Editing a nanobody against a glutathione S-transferase

The target was a glutathione S-transferase from Amborella trichopoda, and the binder was a nanobody of 121 residues.

Target sequence: MTSLEKFEGVKILGTWTSPFCLRVELALNLKGISYEYIEQDLRNKSPLLLQLNPVHKKAPVLIHNDKAISESLIILEYIDETWQKIAPLVPENAYKKALVRFWADFFERKVIETTIEFTENLKVFEHGVQKDFEGENPFFNGEIPGFLGVVVCSLSSWIKVLEMVSGERLVVTEKTCVLFMASCFQ

Starting nanobody: QVQLVESGGGLVQAGGSLRLSCAASGFTASIPAAYWYRQAPGKEREWVAAILLLYNLTRYADSVKGRFTISRDNAKNTVYLQMNSLKPEDTAVYYCNVPEMIGPDDYESYWGQGTQVTVSA

Here is the predicted structure of the unmutated complex.
Amino acid sequence: MTSLEKFEGVKILGTWTSPFCLRVELALNLKGISYEYIEQDLRNKSPLLLQLNPVHKKAPVLIHNDKAISESLIILEYIDETWQKIAPLVPENAYKKALVRFWADFFERKVIETTIEFTENLKVFEHGVQKDFEGENPFFNGEIPGFLGVVVCSLSSWIKVLEMVSGERLVVTEKTCVLFMASCFQ
Amino acid sequence: QVQLVESGGGLVQAGGSLRLSCAASGFTASIPAAYWYRQAPGKEREWVAAILLLYNLTRYADSVKGRFTISRDNAKNTVYLQMNSLKPEDTAVYYCNVPEMIGPDDYESYWGQGTQVTVSA
């Protein structure tokens, strides 16, 4: 909170094509937090990556004040809690926060981690979000960019692949993610 | 068959410009991203630039930031590297690299044959 904060280093160890690393960038960009991006070669993981994430040995890893945090969803929570007053990703209301977390978990487990029926599950996601957050908001969970946008729109490239495989267009999600990404990279 | 064809290399004097092209064909899915790498004689291959094609998000190695620009042609499966203010240190074989997604965080990686860039003093 001073000019001394110019040295508050936020670094990401990641790979440019990983949607889970993109999640971290989207959250930091929404909050206007500067960071250094350290590209990793997944075929030859650096000693630094292995040192900082010895348990999972995977990117992304967020480094803040020389402390390493792993796992994209955990990193998102850390970012939101650390800079809570800047563009909060989740609502303060406990019930709406629970709904946001429910649909993020559903997307992760039922859309991303499954190889069967992903288009049906994405349609369930789209309908449920529209129902729980009062129809056609410009972003998934309301009128401002938030946690669901970070979780979903980071995976837009994979959603595009799913459209091509299924032969079905996922217009609501695509339209929302265009608006969301514009908000993150103005 | 998947093919990446680089072109646009050549000999240029320091301070000059070149535009490299990478034309992609034979992919069954959308190309989510593209990379340029380079390899100087006796050196390891190094990353130069990247673009996430869906949103035109770009990233550059520090050594080329401000001088090189990666872009794409929306009407073609072609990625470009505009290289300005070239230095002898930029002399290398330049490779196009394109991942094809086989999972949400899983890729098969394809490489072109390379195109030589030589920058004379």
């Amino acid at each position: 909170m001073t000019s001394l904060e110019k040295f508050e280093g936020v670094k990401i160890l990641g790979t440019w094509t990983s949607p889970f690393c993109l999640r971290v960038e989207l959250a930091l960009n929404l909050k206007g937090i500067s960071y250094e991006y350290i590209e990793q070669d997944l075929r030859n993981k650096s000693p630094l990556l292995l040192q900082l994430n010895p348990v999972h040995k995977k990117a992304p890893v967020l480094i803040h004040n020389d402390k390493a945090i792993s796992e994209s969803l955990i990193i998102l929570e850390y970012i939101d809690e650390t800079w809570q007053k800047i563009a909060p990703l989740v609502p303060e209301n406990a019930y709406k926060k629970a709904l946001v977390r429910f649909w993020a978990d559903f997307f992760e487990r039922k859309v991303i981690e499954t190889t069967i029926e992903f288009t049906e599950n994405l349609k369930v996601f789209e309908h449920g979000v529209q129902k729980d957050f009062e129809g056609e908001n410009p972003f998934f969970n309301g009128e401002i960019p938030g946690f669901l946008g970070v979780v979903v729109c980071s995976l837009s490239s994979w959603i595009k692949v799913l459209e091509m495989v299924s032969g079905e267009r996922l217009v609501v999600t695509e339209k929302t993610c265009v608006l969301f990404m514009a908000s993150c990279f103005q | 068959q998947v093919q990446l064809v680089e072109s646009g290399g050549g000999l240029v004097q320091a301070g000059g410009s070149l535009r490299l092209s990478c034309a992609a064909s034979g992919f069954t899915a959308s190309i989510p991203a593209a990379y340029w790498y380079r390899q100087a004689p006796g050196k390891e291959r190094e990353w130069v630039a990247a673009i996430l094609l869906l949103y035109n998000l770009t990233r550059y190695a520090d050594s080329v930031k401000g001088r090189f620009t990666i872009s794409r042609d929306n009407a073609k499966n072609t990625v470009y590297l505009q290289m300005n203010s070239l230095k002898p240190e930029d002399t290398a074989v330049y490779y196009c690299n394109v991942p094809e997604m086989i999972g949400p965080d899983d890729y098969e990686s394809y490489w072109g044959q390379g195109t030589q860039v030589t920058v004379s003093a």

Residues are numbered sequentially along each chain, with no antibody numbering scheme. All structures and binding changes here came from a model's predictions, and none was measured.

The starting design sat over a target loop containing W16, T17 and S18 and reached onto nearby helices. Binder residues Y35, A50 and L52 gathered around W16. From CDR2, L54, Y55 and L57 lay along the target's S156, M181 and F185, while R59 formed a salt bridge with its E25. In CDR3, M101 and P104 rested against the target's W158, and D105 and Y107 hydrogen bonded to the loop. Each new design was made from the best one so far, called the reference, and compared with it.

1. The first design paired L52R in CDR2 with S109D in CDR3. L52 had rested on the target's W16, and S109 had no steady contact. In this variant, the predicted interaction was strengthened, and it became the reference. R52 still lay against W16, but also hydrogen bonded to its backbone, touched the target's L22 and formed a salt bridge with E25. D109 paired with the target's R43. Both edits met an opposite charge, so either or both may have helped.

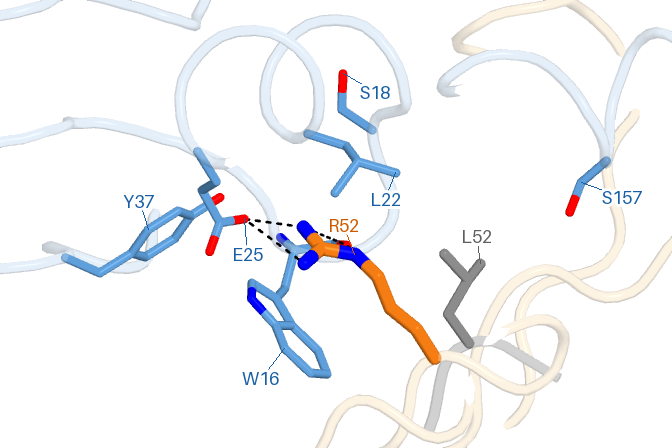
L52R near the target's W16, L22 and E25, with the old side chain gray, the new one orange and target residues blue. Dashes in these pictures mark polar contacts in a single prediction; the discussion ignores those that don't recur across predictions.

2. R52S and D105Y replaced the arginine that engaged the target's W16, L22 and E25, and the aspartate that touched its S18 and F20. Introduced together, they were a major setback for predicted binding. No reliable pose emerged. Serine is probably too short to reach E25, and tyrosine may have disrupted the hydrogen bond to S18.

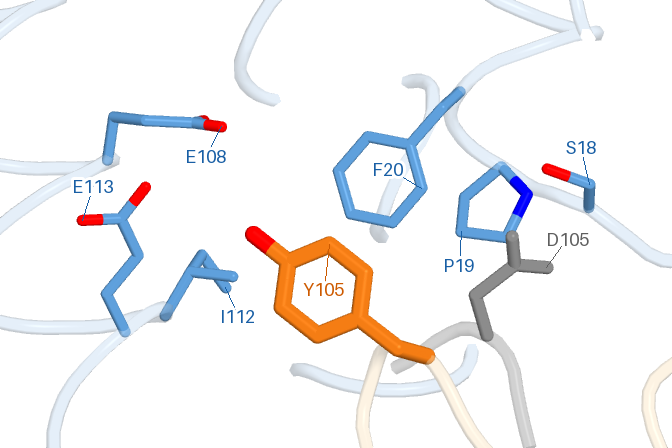
D105Y near the target's S18, P19 and F20.

3. Next came P32N, at a CDR1 proline that only grazed the target's T17 and S157, and R52G, at the arginine bridging to E25. With these in the binder, computed affinity fell. N32 settled against S157, but G52 hardly reached W16. New contacts elsewhere, including a salt bridge from framework R45 to the target's D41, apparently could not make up for the missing side chain.

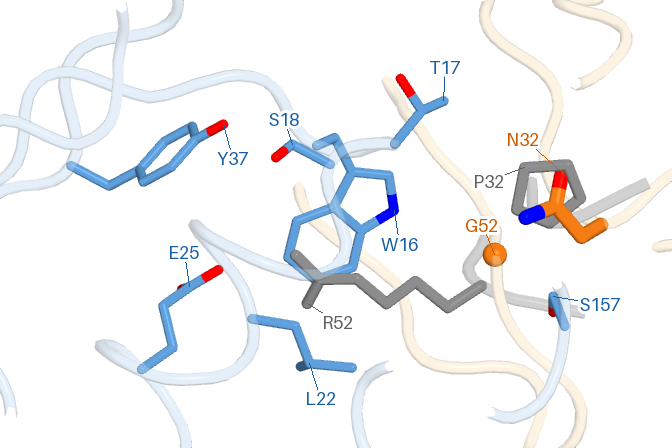
R52G and P32N with the target's W16, E25 and S157.

4. Y107F removed the hydroxyl from a CDR3 ring lying on the target's T17. The model predicted that binding would improve, and the edit was kept. F107 touched both T17 and S18, while the binder's Y35 traded packing on T17 for a hydrogen bond to it. Since this edit came alone, it suggested that a plain aromatic ring suited the spot better than a polar-tipped one.

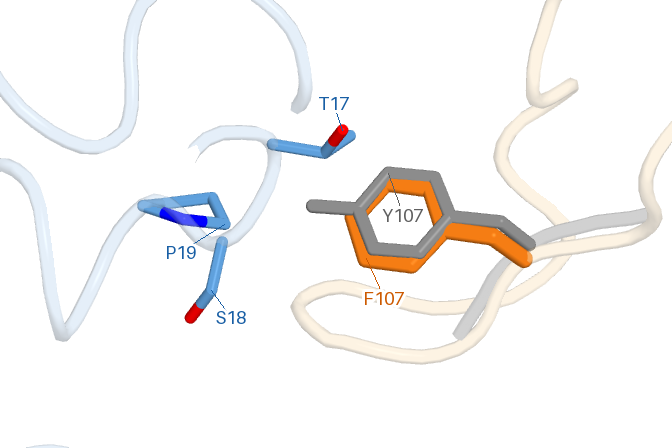
Y107F beside the target's T17, S18 and P19.

5. P99R and F107Y changed two CDR3 residues resting on the target's T17, with F107 also touching S18. The pair weakened predicted affinity. R99 found no charged partner and simply lay on T17. Y107 hydrogen bonded to the T17 backbone but lost S18. That fitted a preference for phenylalanine, though losing the proline's rigidity may also have hurt.

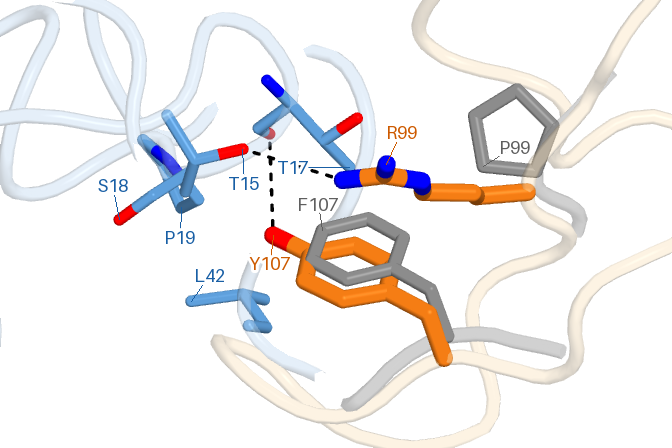
F107Y and P99R near the target's T17 and S18.

6. R52V replaced the arginine spanning the target's W16 and E25, and G103F enlarged a CDR3 glycine that skimmed W158. With both, the modelled binder appeared to bind far less tightly, and it could not be placed with confidence. Valine cannot form a salt bridge, and a ring in place of glycine might have strained the loop.

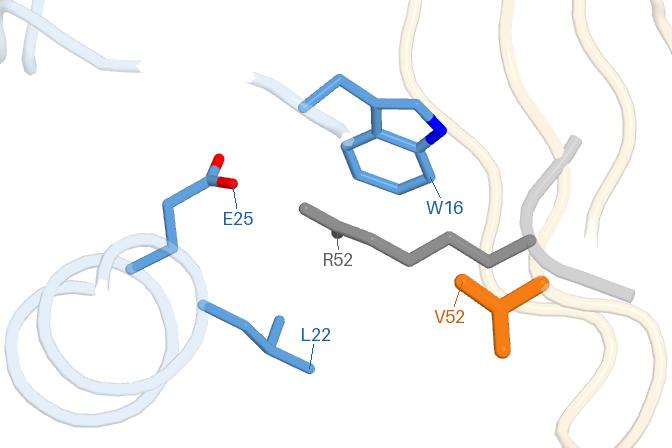
R52V near the target's W16, L22 and E25.

7. This design combined P32Q and Y35L. P32 had only light contact with the target's T17 and S157, whereas the binder's Y35 lay on W16 and hydrogen bonded to T17. The computed interaction was weakened. Q32 gained a hydrogen bond to S157, but L35 scarcely met T17. Losing the tyrosine's ring and hydroxyl probably outweighed that gain.

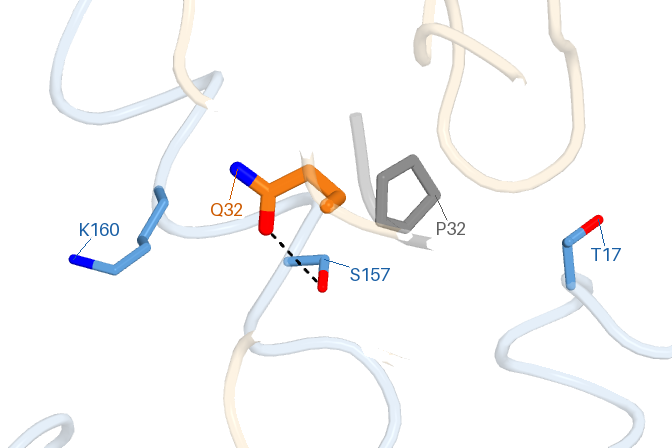
P32Q near the target's T17, S157 and K160.

8. L57R changed a CDR2 leucine on the target's F185, and D105G removed the side chain that hydrogen bonded to S18 and touched F20. They were a large setback for modelled binding. R57 kept F185 and added W16, but G105 lost S18 and nearly all contact with F20. The missing aspartate was a plausible cause, as was placing a charge among aromatic rings.

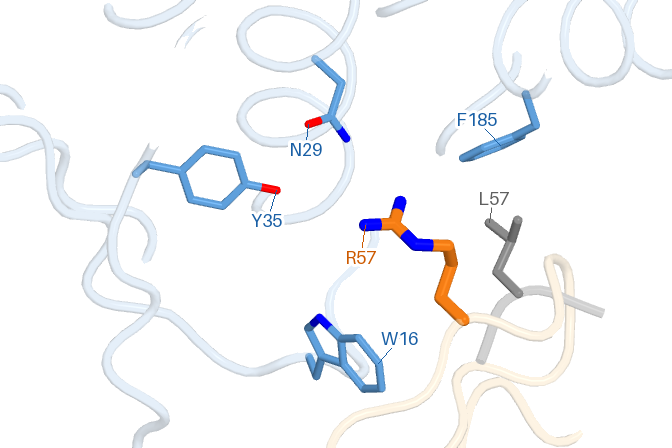
L57R near the target's W16 and F185.

9. P32Y and M101W put large rings in place of the proline near the target's T17 and S157 and the CDR3 methionine against S157 and W158. Predicted affinity fell sharply. The pose shifted, with both rings on the target's P19 and W101 also on F20 and W158. Binder P104 lost W158, and D105 lost its hydrogen bond to S18. The added bulk seemed to have displaced CDR3.

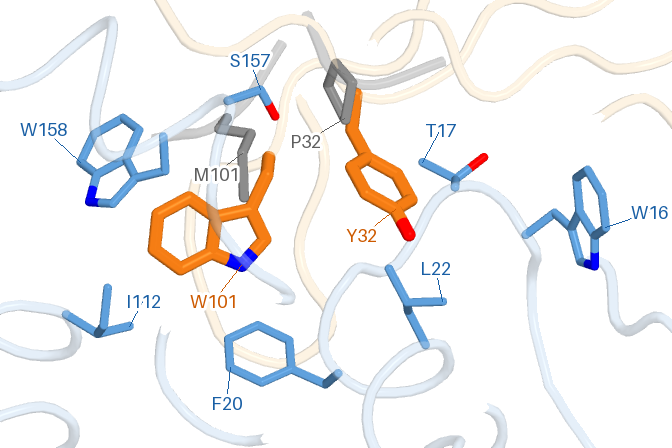
M101W and P32Y near the target's F20, S157 and W158, with the old binder laid onto the new pose.

10. I51S altered a CDR2 residue that barely reached the target's W16, and F107I replaced the ring on T17 and S18. Binding was predicted to weaken greatly. S51 stayed marginal, while I107 only brushed T17. Hydrophobicity alone seemed insufficient at 107, although serine at 51 may also have loosened the nanobody's own packing.

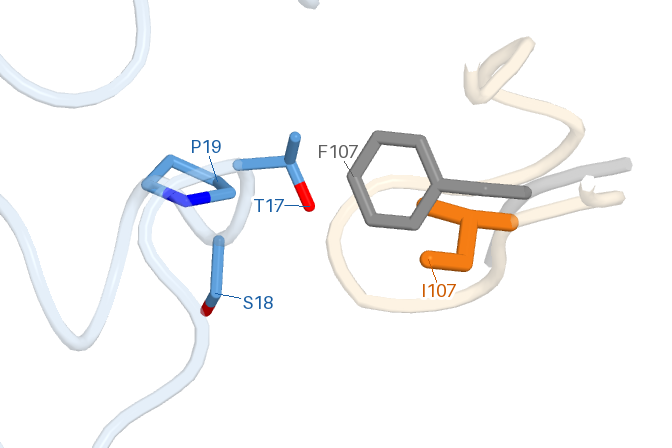
F107I beside the target's T17, S18 and P19.

11. A33T enlarged a CDR1 alanine just touching the target's T17. R59V shortened an arginine that by then lay on W16 and Y37 and paired with E39. The edits improved predicted affinity, and both were carried forward. T33 fitted against W16 and T17 and hydrogen bonded to T17, as the binder's Y35 lost a hydrogen bond there. V59 kept only W16. Closer packing on the loop may have outweighed the lost salt bridge.

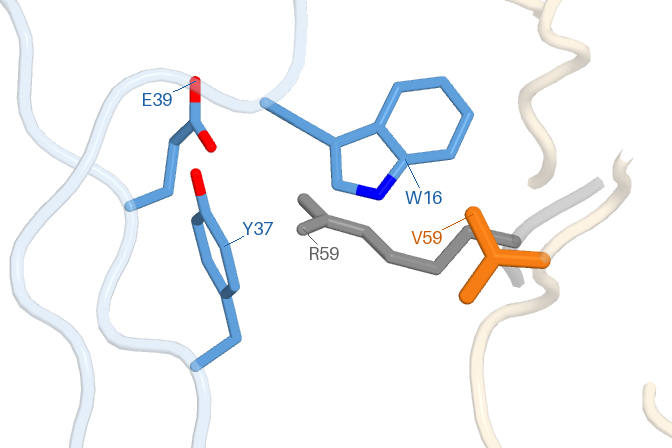
R59V near the target's W16, Y37 and E39.

12. R52K alone swapped the arginine at the target's W16, L22 and E25 for lysine. The modelled binder appeared to bind about as tightly, so the reference kept arginine. K52 reproduced the packing, the backbone hydrogen bond and the salt bridge. What mattered here was probably a long side chain with a positive tip.

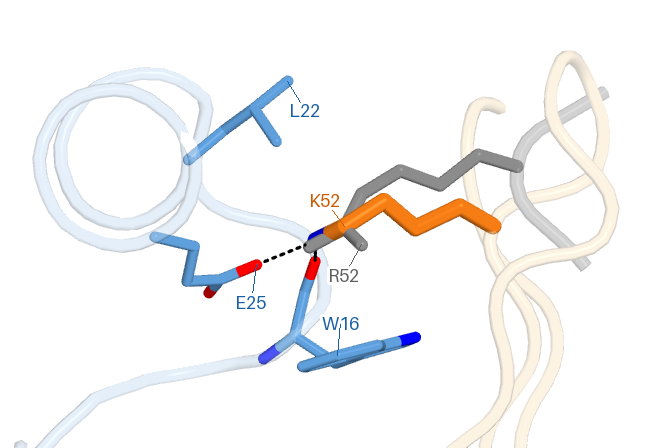
R52K with the target's W16, L22 and E25.

13. R52L and V59R restored two starting residues, replacing the arginine paired with the target's E25 and the valine on W16. The predicted interaction was greatly weakened. L52 retained only its packing on W16. R59 touched W16 and Y37 without resuming its original salt bridge to E25. Leaving that glutamate without either partner likely contributed.

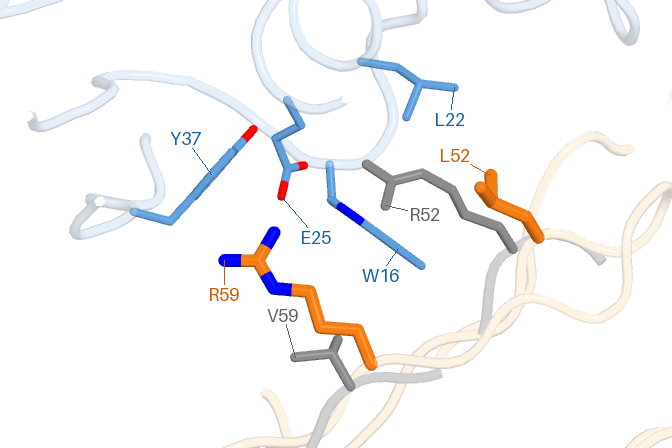
R52L and V59R with the target's W16, E25 and Y37.

14. P32F replaced the proline grazing the target's T17 and S157, and L54D replaced a CDR2 leucine against S156 and K160. Together they were an improvement for computed binding and formed the new reference. F32 spread across the target's S157, K160 and V161, and D54 made a salt bridge with K160. The pair plausibly suited both the lysine's greasy stem and its charged tip. Unlike the earlier tyrosine at 32, which came with M101W, this ring lay on that helix.

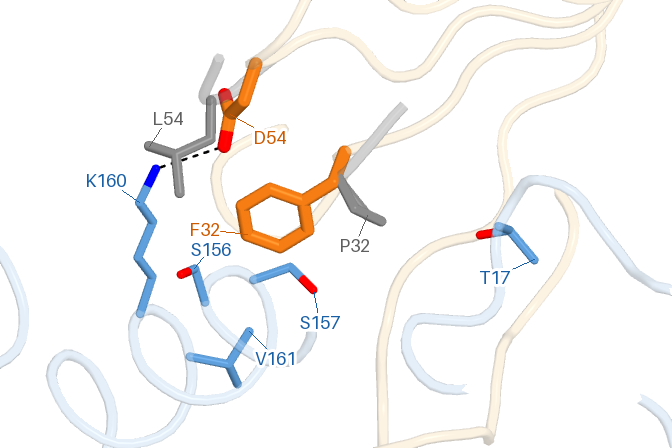
P32F and L54D near the target's S157, K160 and V161.

15. Y55D changed a CDR2 tyrosine resting on the target's M181 and F185. With this single edit, predicted affinity dropped steeply, and the model found no dependable pose. Aspartate removed a broad ring and brought a charge to a hydrophobic patch, which likely explained the loss.

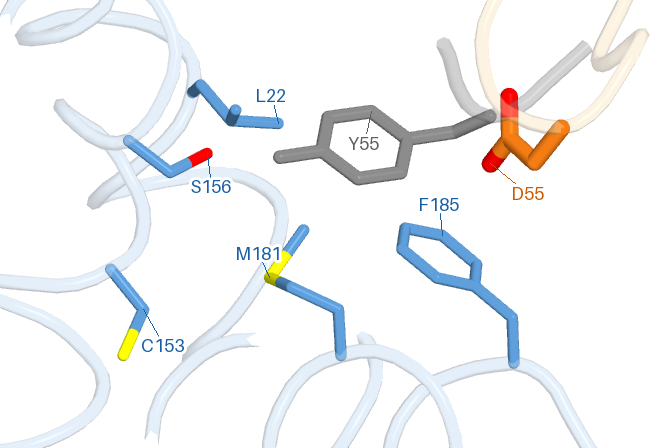
Y55D near the target's S156, M181 and F185.

16. V59R and F107Y replaced the valine now on the target's W16 and Y37 and the phenylalanine on T17. Binding was predicted to weaken. R59 and Y107 kept those contacts and added hydrogen bonds to the backbones of Y37 and T17, respectively. However, binder Y55 lost the target's F185, and M101 lost V161. The new bonds may not have repaid the lost packing or the cost of shedding water.

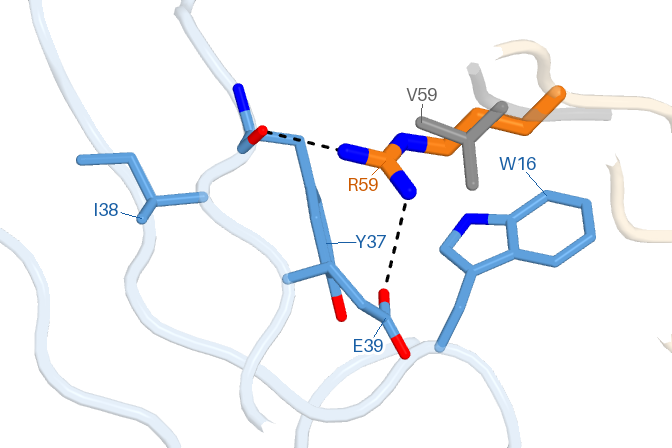
V59R near the target's W16, Y37 and E39.

17. S30Y enlarged a CDR1 serine skimming the target's V161 and M164, and V59F enlarged the valine on W16 and Y37. They strongly weakened computed affinity. Y30 reached the target's K160, but F59 lost Y37. Binder F27 also came off M164, and T33 lost W16 and its hydrogen bond to T17. Either ring may have crowded the fit.

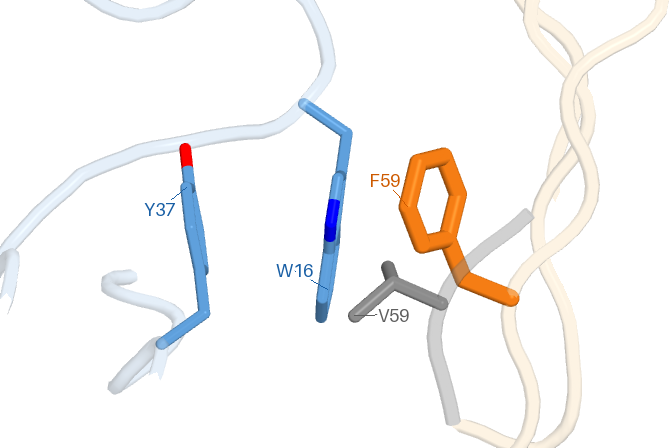
V59F near the target's W16 and Y37.

The best design overall was number 14, carrying P32F, A33T, L52R, L54D, R59V, Y107F and S109D. It had a confidently modelled interface and was predicted to bind far better than the start.

Final nanobody: QVQLVESGGGLVQAGGSLRLSCAASGFTASIFTAYWYRQAPGKEREWVAAIRLDYNLTVYADSVKGRFTISRDNAKNTVYLQMNSLKPEDTAVYYCNVPEMIGPDDFEDYWGQGTQVTVSA

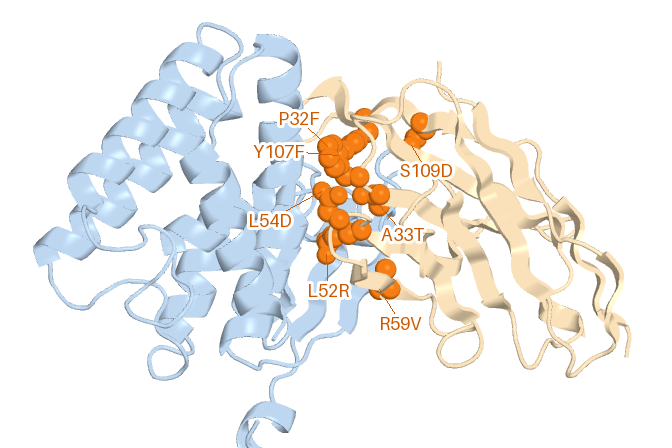
The final complex, with the target pale blue, the binder pale orange and side chains that differ from the start as orange spheres.

The predictions favored a binder that enclosed the target's W16 and T17. Threonine at 33 and tyrosine at 35 supplied packing and hydrogen bonds, with compact valine at 59 and phenylalanine at 107 alongside. Position 52 called for arginine or lysine, long enough to cross W16 and reach E25. Around this center, the favored design placed aspartates at 54, 105 and 109 against the target's K160, S18 and R43. It covered the helices with phenylalanine at 32, tyrosine at 55, methionine at 101 and proline at 104.

The predictions argued against neutral residues at 52, aspartate at 55, tyrosine or isoleucine at 107, stripping the side chain from 105, and large rings at 30, 59, 101 or 103. The single edits at 52, 55 and 107 gave the firmest evidence, since the other preferences rested on paired edits or on contacts alone.